# Fitting a nanobody to a DUF732 helical face

A phenylalanine sat amid the helical binding site of the target, a DUF732 domain-containing protein from Geodermatophilaceae, with aromatic side chains of the starting nanobody resting against it.

Target: MAACGGEADEEAVQTAPAAEPAEPTEPYDVYLEEMDSAGLTPEVKPDEAVSVAGNTCDNTLPEMREFLTTMQTLYTGTEYDHFLEGRAYFIDAYCPNIRVVYDAATEAVAGVIVPPAGS

Starting nanobody: QVQLVESGGGLVQAGGSLRLSCAASGRTDSIDVTAWFRQAPGKEREFVAAVFRNGYIIYADSVKGRFTISRDNAKNTVFLQMNSLKPEDTAVYYCAAFTLVDEDGELTVEVYWGQGTQVTVSS

Predicted starting complex, target first:
Amino acid sequence: MAACGGEADEEAVQTAPAAEPAEPTEPYDVYLEEMDSAGLTPEVKPDEAVSVAGNTCDNTLPEMREFLTTMQTLYTGTEYDHFLEGRAYFIDAYCPNIRVVYDAATEAVAGVIVPPAGS
Amino acid sequence: QVQLVESGGGLVQAGGSLRLSCAASGRTDSIDVTAWFRQAPGKEREFVAAVFRNGYIIYADSVKGRFTISRDNAKNTVFLQMNSLKPEDTAVYYCAAFTLVDEDGELTVEVYWGQGTQVTVSS
């Protein structure tokens, strides 16, 4: 058992390029990079980002449940799954402290049967 | 109860514009979301745009940058401005109002539909 001091470890993978492009620092650019890496089309446009953050970053768990339940009704099939993933990237970029609320709301609405539209 | 009446549909050339209206009456204070859907012949209904009570707006990817949803609270009316119309936008457009009901920790959605208005985009 080689229990050394916690921070001392082998840097066996030190081939990371020193000239690596600067990581995006603007929240929207971070969001775009994650969406692009996931092969998803950004749902939030640049001119909407402040409004979306203002609507999302202050949500309580009940408010997030209401929002996601509504989105389950609006979207079908993989549309909803893609929305969930994309919004998680947005939250991570703009208000990561809310991610725990978002994940809890996602779990709370999973498996809920949304009534059919109109009758 | 909420009643919705759509108007503004019609025939338009590709590249043209139309503005749809959705007038709400009845228990309009209970509406949490007003949305537009569309259904082309032989296809399933698809989401177009929605506006939430707090002003939040969301669009389907297929209409972003071409369609604009807006709301006039004084008239209890939601609009859909449709620009740069394409033949594939041809459909019956429906307005829907969503009321969220929370009973004993169980959240459900009640949906009220309008009658629909035909939009036909010719090439």

Every structure and binding outcome here was predicted, with no experimental measurement behind it. Numbering runs sequentially along each chain, without an antibody scheme. Each design carried nanobody mutations made in the parent sequence, meaning the best one so far.

## Valine 33 to threonine, asparagine 54 to threonine, leucine 107 to glutamate

Predicted affinity fell sharply, and no reliable complex emerged. Val33 had touched the target's Thr70, Asn54 had hydrogen-bonded to its Asn55, and Leu107 had lain against its Arg65, Glu66 and Thr69. Replacing that leucine with an acid may have cost nonpolar packing and repelled Glu66.

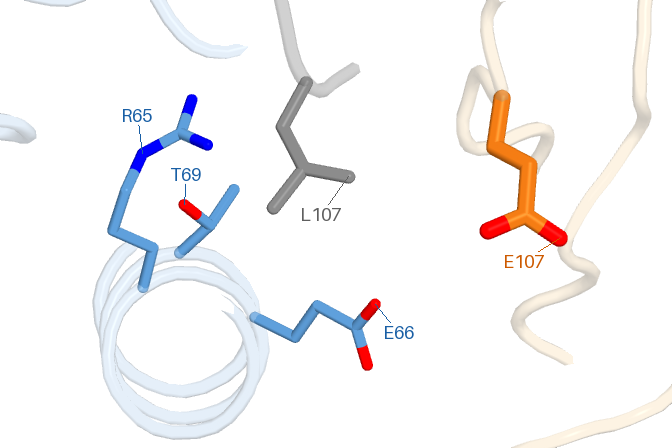
Leucine 107 (gray) to glutamate (orange), overlaid on the parent pose, with target Arg65, Glu66 and Thr69 in blue. The close-ups each come from a single predicted structure, whose polar contacts are dashed; the text goes by what most predictions agree on, which may be fewer bonds.

## Leucine 100 to phenylalanine, aspartate 102 to tyrosine, valine 109 to isoleucine

These CDR3 mutations were predicted to boost binding greatly, and the design became the parent sequence. Phe100 kept leucine's contact with target Glu66. Asp102 had lacked a steady partner, whereas Tyr102 leaned on Glu66 and hydrogen-bonded to it, as suits a hydroxyl beside a carboxylate. Ile109, a carbon larger than the loosely touching valine, settled against target Thr69 and Thr70. No mutation could be credited alone.

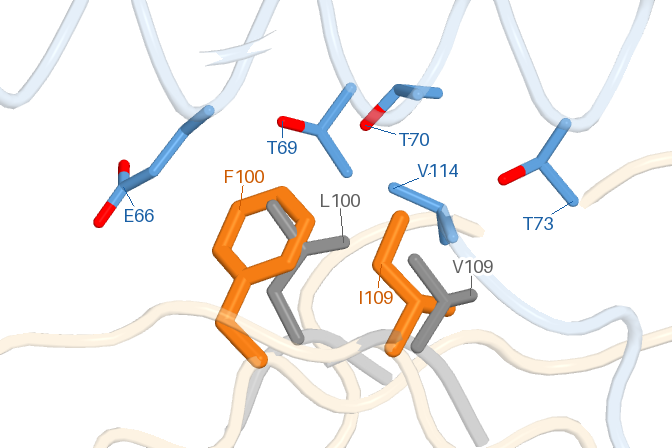
Valine 109 to isoleucine and leucine 100 to phenylalanine, with target Glu66, Thr69 and Thr70.

## Tyrosine 102 to asparagine, leucine 107 to methionine, isoleucine 109 to valine

Computed binding went down steeply. Asn102 lost the hydrogen bond to target Glu66, Met107 let go of target Thr69, and Val109 only grazed that threonine. Framework packing on target Tyr75 also disappeared, and binder Asp32 came close to the like-charged Glu66. The shorter residues at 102 and 109 seemed to undo the earlier gains.

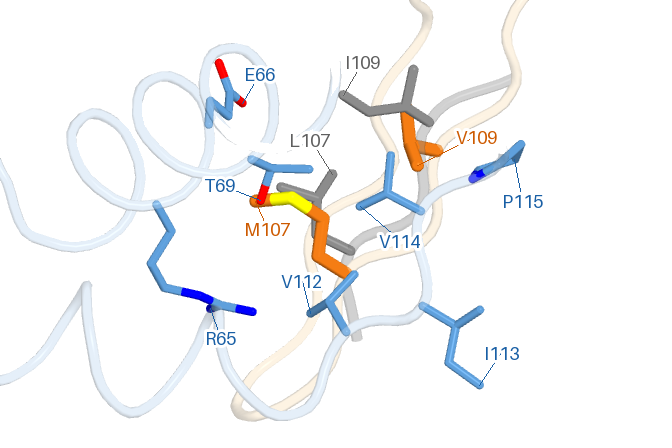
Leucine 107 to methionine and isoleucine 109 to valine, with target Arg65, Glu66 and Thr69.

## Asparagine 54 to glutamine, tyrosine 102 to arginine, leucine 107 to proline

The calculation strongly disfavored this design and could not place it reliably. Arginine might in principle have paired with target Glu66, but proline could have distorted CDR3, and the longer glutamine may have missed the hydrogen bond to target Asn55.

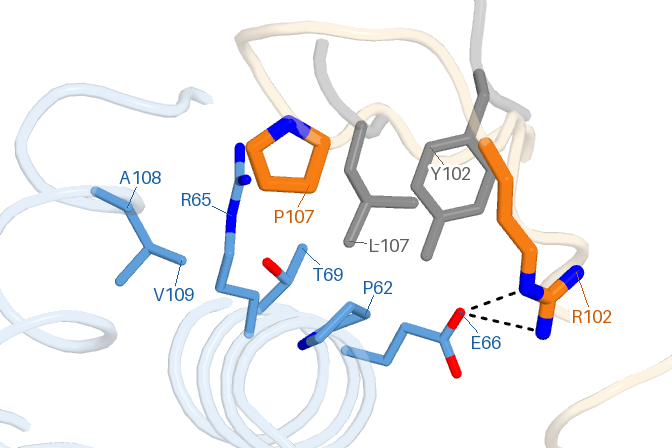
Leucine 107 to proline and tyrosine 102 to arginine, with target Arg65, Glu66 and Thr69.

## Asparagine 54 to tyrosine

Predicted affinity fell. The CDR2 asparagine had hydrogen-bonded to target Asn55, while tyrosine merely brushed that residue and target Phe67. The ring apparently offered too little packing to replace a well-placed amide.

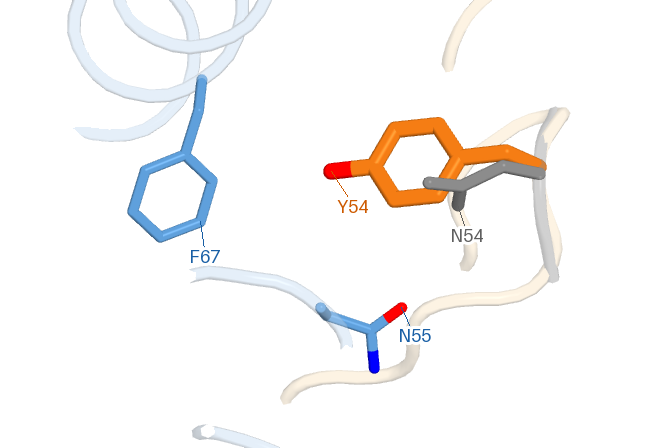
Asparagine 54 to tyrosine, with target Asn55 and Phe67.

## Isoleucine 58 to valine

Computed binding held about level, and the parent sequence stayed. Valine still rested on target Met71, suggesting that this hydrophobic contact could spare a carbon.

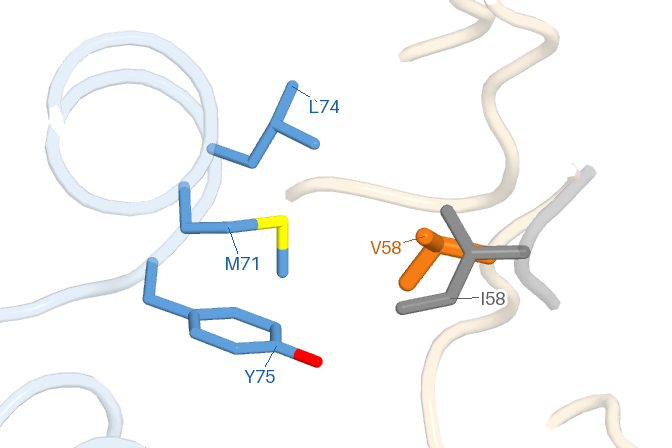
Isoleucine 58 to valine, with target Met71, Leu74 and Tyr75.

## Tyrosine 56 to aspartate, phenylalanine 100 to methionine, isoleucine 109 to aspartate

This combination was predicted to diminish binding severely, leaving no dependable pose. Tyr56 had covered the target's Val52, Asn55 and Phe67, Phe100 its Glu66, and Ile109 its Thr69 and Thr70. Short, charged aspartates are costly to bury and probably made poor packing substitutes.

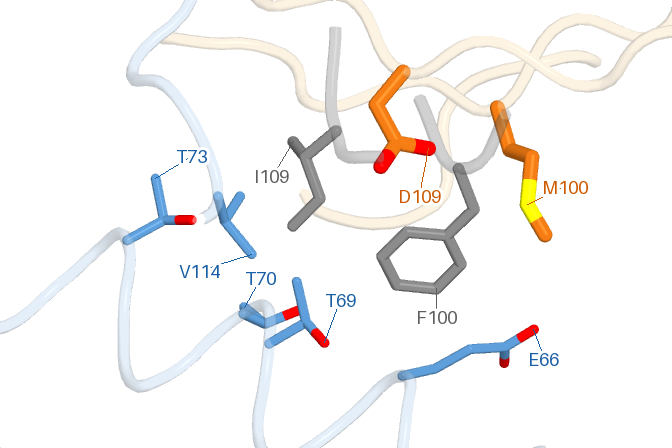
Isoleucine 109 to aspartate and phenylalanine 100 to methionine, overlaid on the parent pose by target Glu66, Thr69 and Thr70.

## Phenylalanine 52 to glutamine, isoleucine 58 to glycine, isoleucine 109 to valine

Predicted affinity fell a long way, and the binding mode became uncertain. Phe52 had pressed on the target's Phe67 and Thr70, Ile58 on its Met71, and Ile109 on its Thr69 and Thr70. Each mutation removed nonpolar surface, a plausible shared cause.

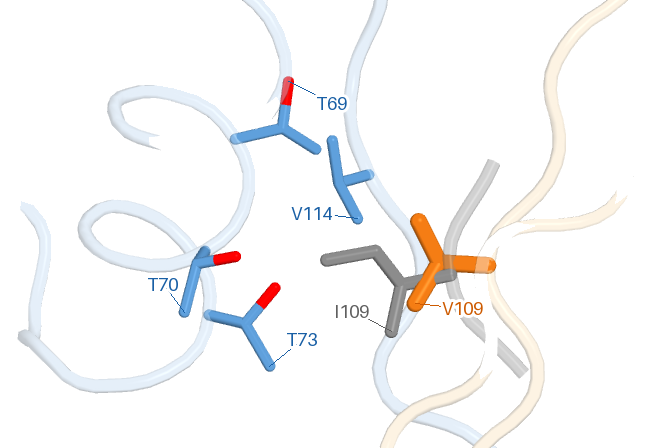
Isoleucine 109 to valine, overlaid on the parent pose by target Thr69, Thr70 and Thr73.

## Phenylalanine 98 to leucine, phenylalanine 100 to serine, isoleucine 109 to glutamine

The design was heavily disfavored by the calculation, with no trustworthy complex. The original side chains had lined the target helix from Glu66 to Leu74, and smaller or more polar replacements may have left it poorly covered.

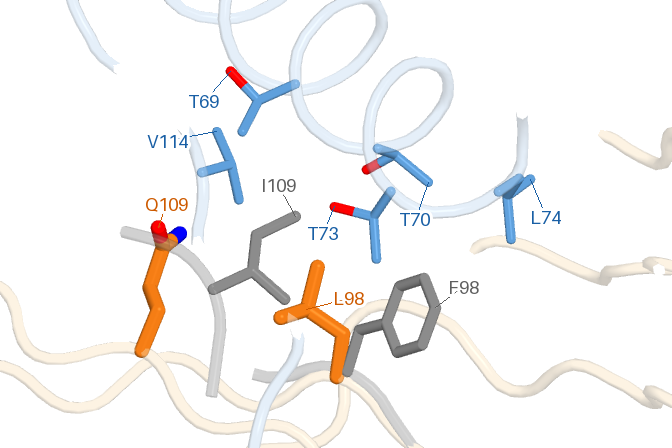
Isoleucine 109 to glutamine and phenylalanine 98 to leucine, overlaid on the parent pose by target Thr69, Thr70, Thr73 and Leu74.

## Tyrosine 56 to aspartate, leucine 107 to phenylalanine, glutamate 110 to aspartate

Computed binding went down sharply, and the nanobody could not be placed with confidence. Glu110 had no stable target contact, so the likelier causes were an acid facing the target's hydrophobic Val52 and Phe67, or a ring crowding the space Leu107 had filled.

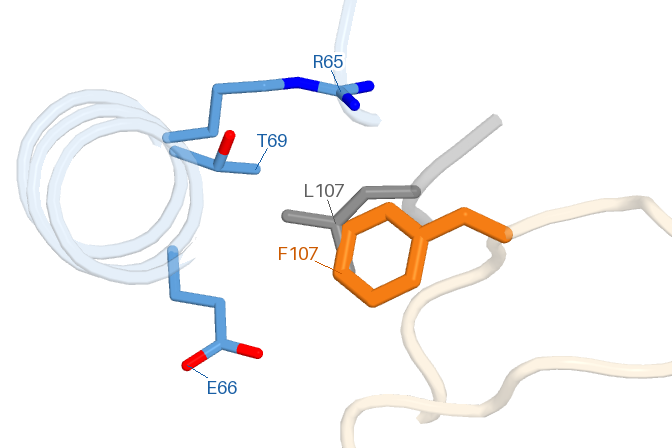
Leucine 107 to phenylalanine, overlaid on the parent pose by target Arg65, Glu66 and Thr69.

## Phenylalanine 98 to leucine

Predicted affinity rose, and Leu98 joined the parent sequence. Phenylalanine had contacted target Thr70, Thr73 and Leu74, while leucine kept only Thr73, so the contacts did not explain the gain. The same mutation had appeared in a heavily disfavored combination, showing how companions can hide a useful change.

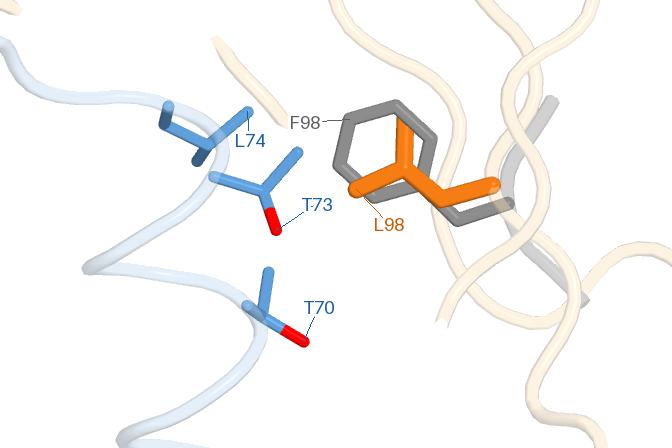
Phenylalanine 98 to leucine, with target Thr70, Thr73 and Leu74.

## Isoleucine 58 to glycine

This mutation alone was predicted to diminish binding greatly. Glycine scarcely reached target Met71, and the nanobody shifted, bringing its Phe47 and Phe52 onto that methionine while its Val33 left target Thr70. Since valine had been tolerated, the pose seemed to depend on some hydrophobic bulk here.

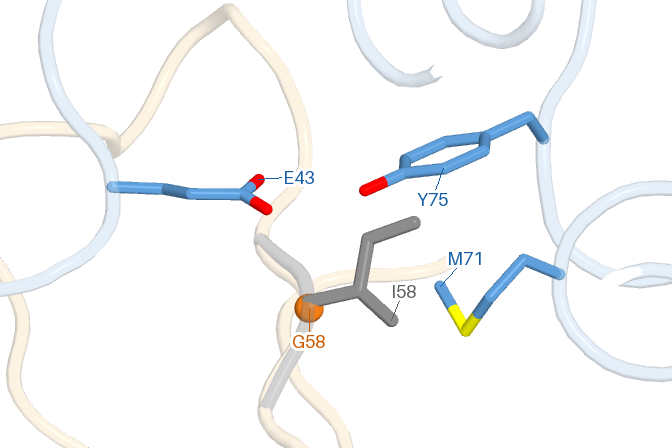
Isoleucine 58 to glycine, with the parent overlaid on the new pose by target Glu43, Met71 and Tyr75.

## Tyrosine 56 to leucine

Computed binding went down. Leucine still met target Asn55 and Phe67 but missed Val52. Binder Asn54 also lost its hydrogen bond, and binder Lys64 its salt bridge to target Glu48. Hydrophobicity without the ring's reach appeared insufficient.

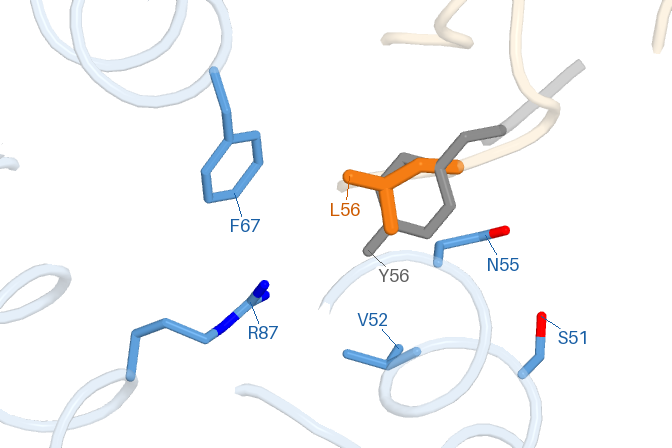
Tyrosine 56 to leucine, with target Val52, Asn55 and Phe67.

## Tyrosine 102 to histidine, glycine 105 to phenylalanine, isoleucine 109 to asparagine

The calculation strongly disfavored these mutations. His102 kept a hydrogen bond to target Glu66, and the Phe105 backbone bonded to target Arg65, which glycine had only skimmed. However, Asn109 gave up the threonine packing, binder Tyr56 left target Phe67, and binder Lys64 left target Glu43 and Lys45. Those losses probably outweighed the hydrogen bonds.

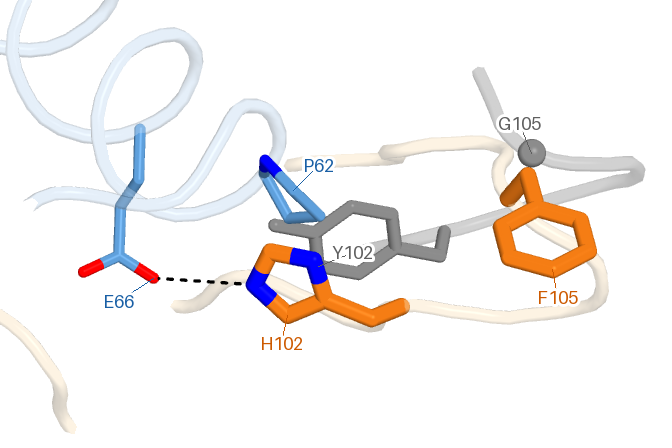
Tyrosine 102 to histidine and glycine 105 to phenylalanine, with the parent overlaid on the new pose by target Pro62 and Glu66.

## Leucine 98 to threonine, phenylalanine 100 to glycine, isoleucine 109 to valine

Predicted affinity fell steeply, and no convincing pose remained. Each mutation shrank a side chain that had rested on the target helix, and glycine may also have made CDR3 floppier.

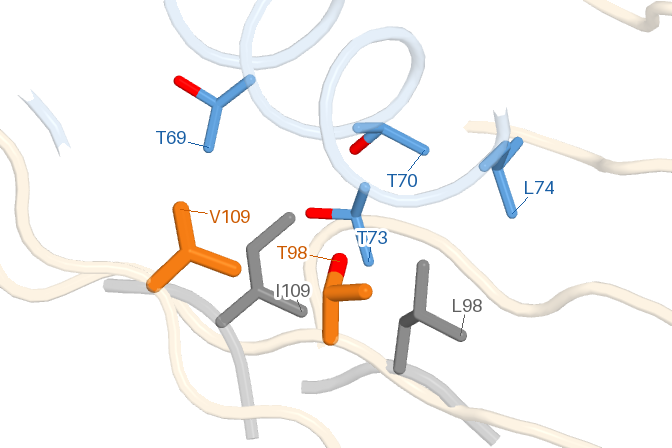
Isoleucine 109 to valine and leucine 98 to threonine, with target Thr69, Thr70 and Thr73.

## Phenylalanine 52 to leucine, tyrosine 56 to phenylalanine, isoleucine 58 to valine

Computed binding went down by a wide margin. Phe56 and Val58 kept their predecessors' partners, but Leu52 held only target Phe67, and both it and binder Ile109 lost target Thr70. Uncovering that threonine may have mattered, although no design tested Leu52 or Phe56 alone.

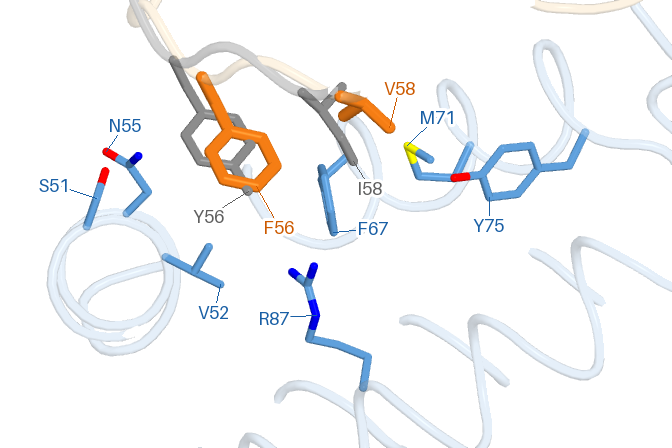
Tyrosine 56 to phenylalanine and isoleucine 58 to valine, with target Val52, Asn55, Phe67 and Met71.

## What this target wanted from a binder

The best design combined Leu98, Phe100, Tyr102 and Ile109, and its predicted affinity rose far above that of the start.

Final nanobody: QVQLVESGGGLVQAGGSLRLSCAASGRTDSIDVTAWFRQAPGKEREFVAAVFRNGYIIYADSVKGRFTISRDNAKNTVFLQMNSLKPEDTAVYYCAALTFVYEDGELTIEVYWGQGTQVTVSS

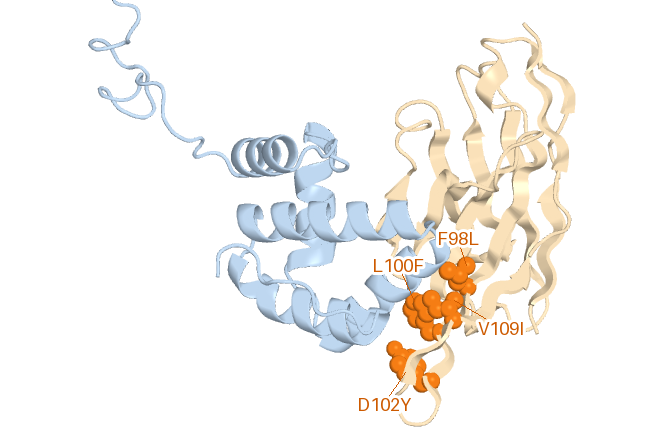
The final complex, with the target pale blue, the binder pale orange and the mutated side chains as orange spheres.

In CDR3, the predictions favored hydrophobic side chains along the target helix: Leu98 on its Thr73, Phe100 and Leu107 by its Glu66, and Ile109 across its Thr69 and Thr70. Tyr102 added both a ring and a hydrogen bond at Glu66. Only the benefit of Leu98 was isolated.

In CDR2, they favored the starting chemistry: aromatic rings at 52 and 56 around target Phe67, a short amide at 54 for target Asn55, and isoleucine or valine at 58 for target Met71. The framework was never varied, but its Phe37 and Phe47 covered target Leu74, and its Lys64 paired with target Glu48.

The calculation disfavored glycine at 58, tyrosine at 54, leucine at 56, and combinations that put acids at 56, 107 or 109 or trimmed several packing side chains at once.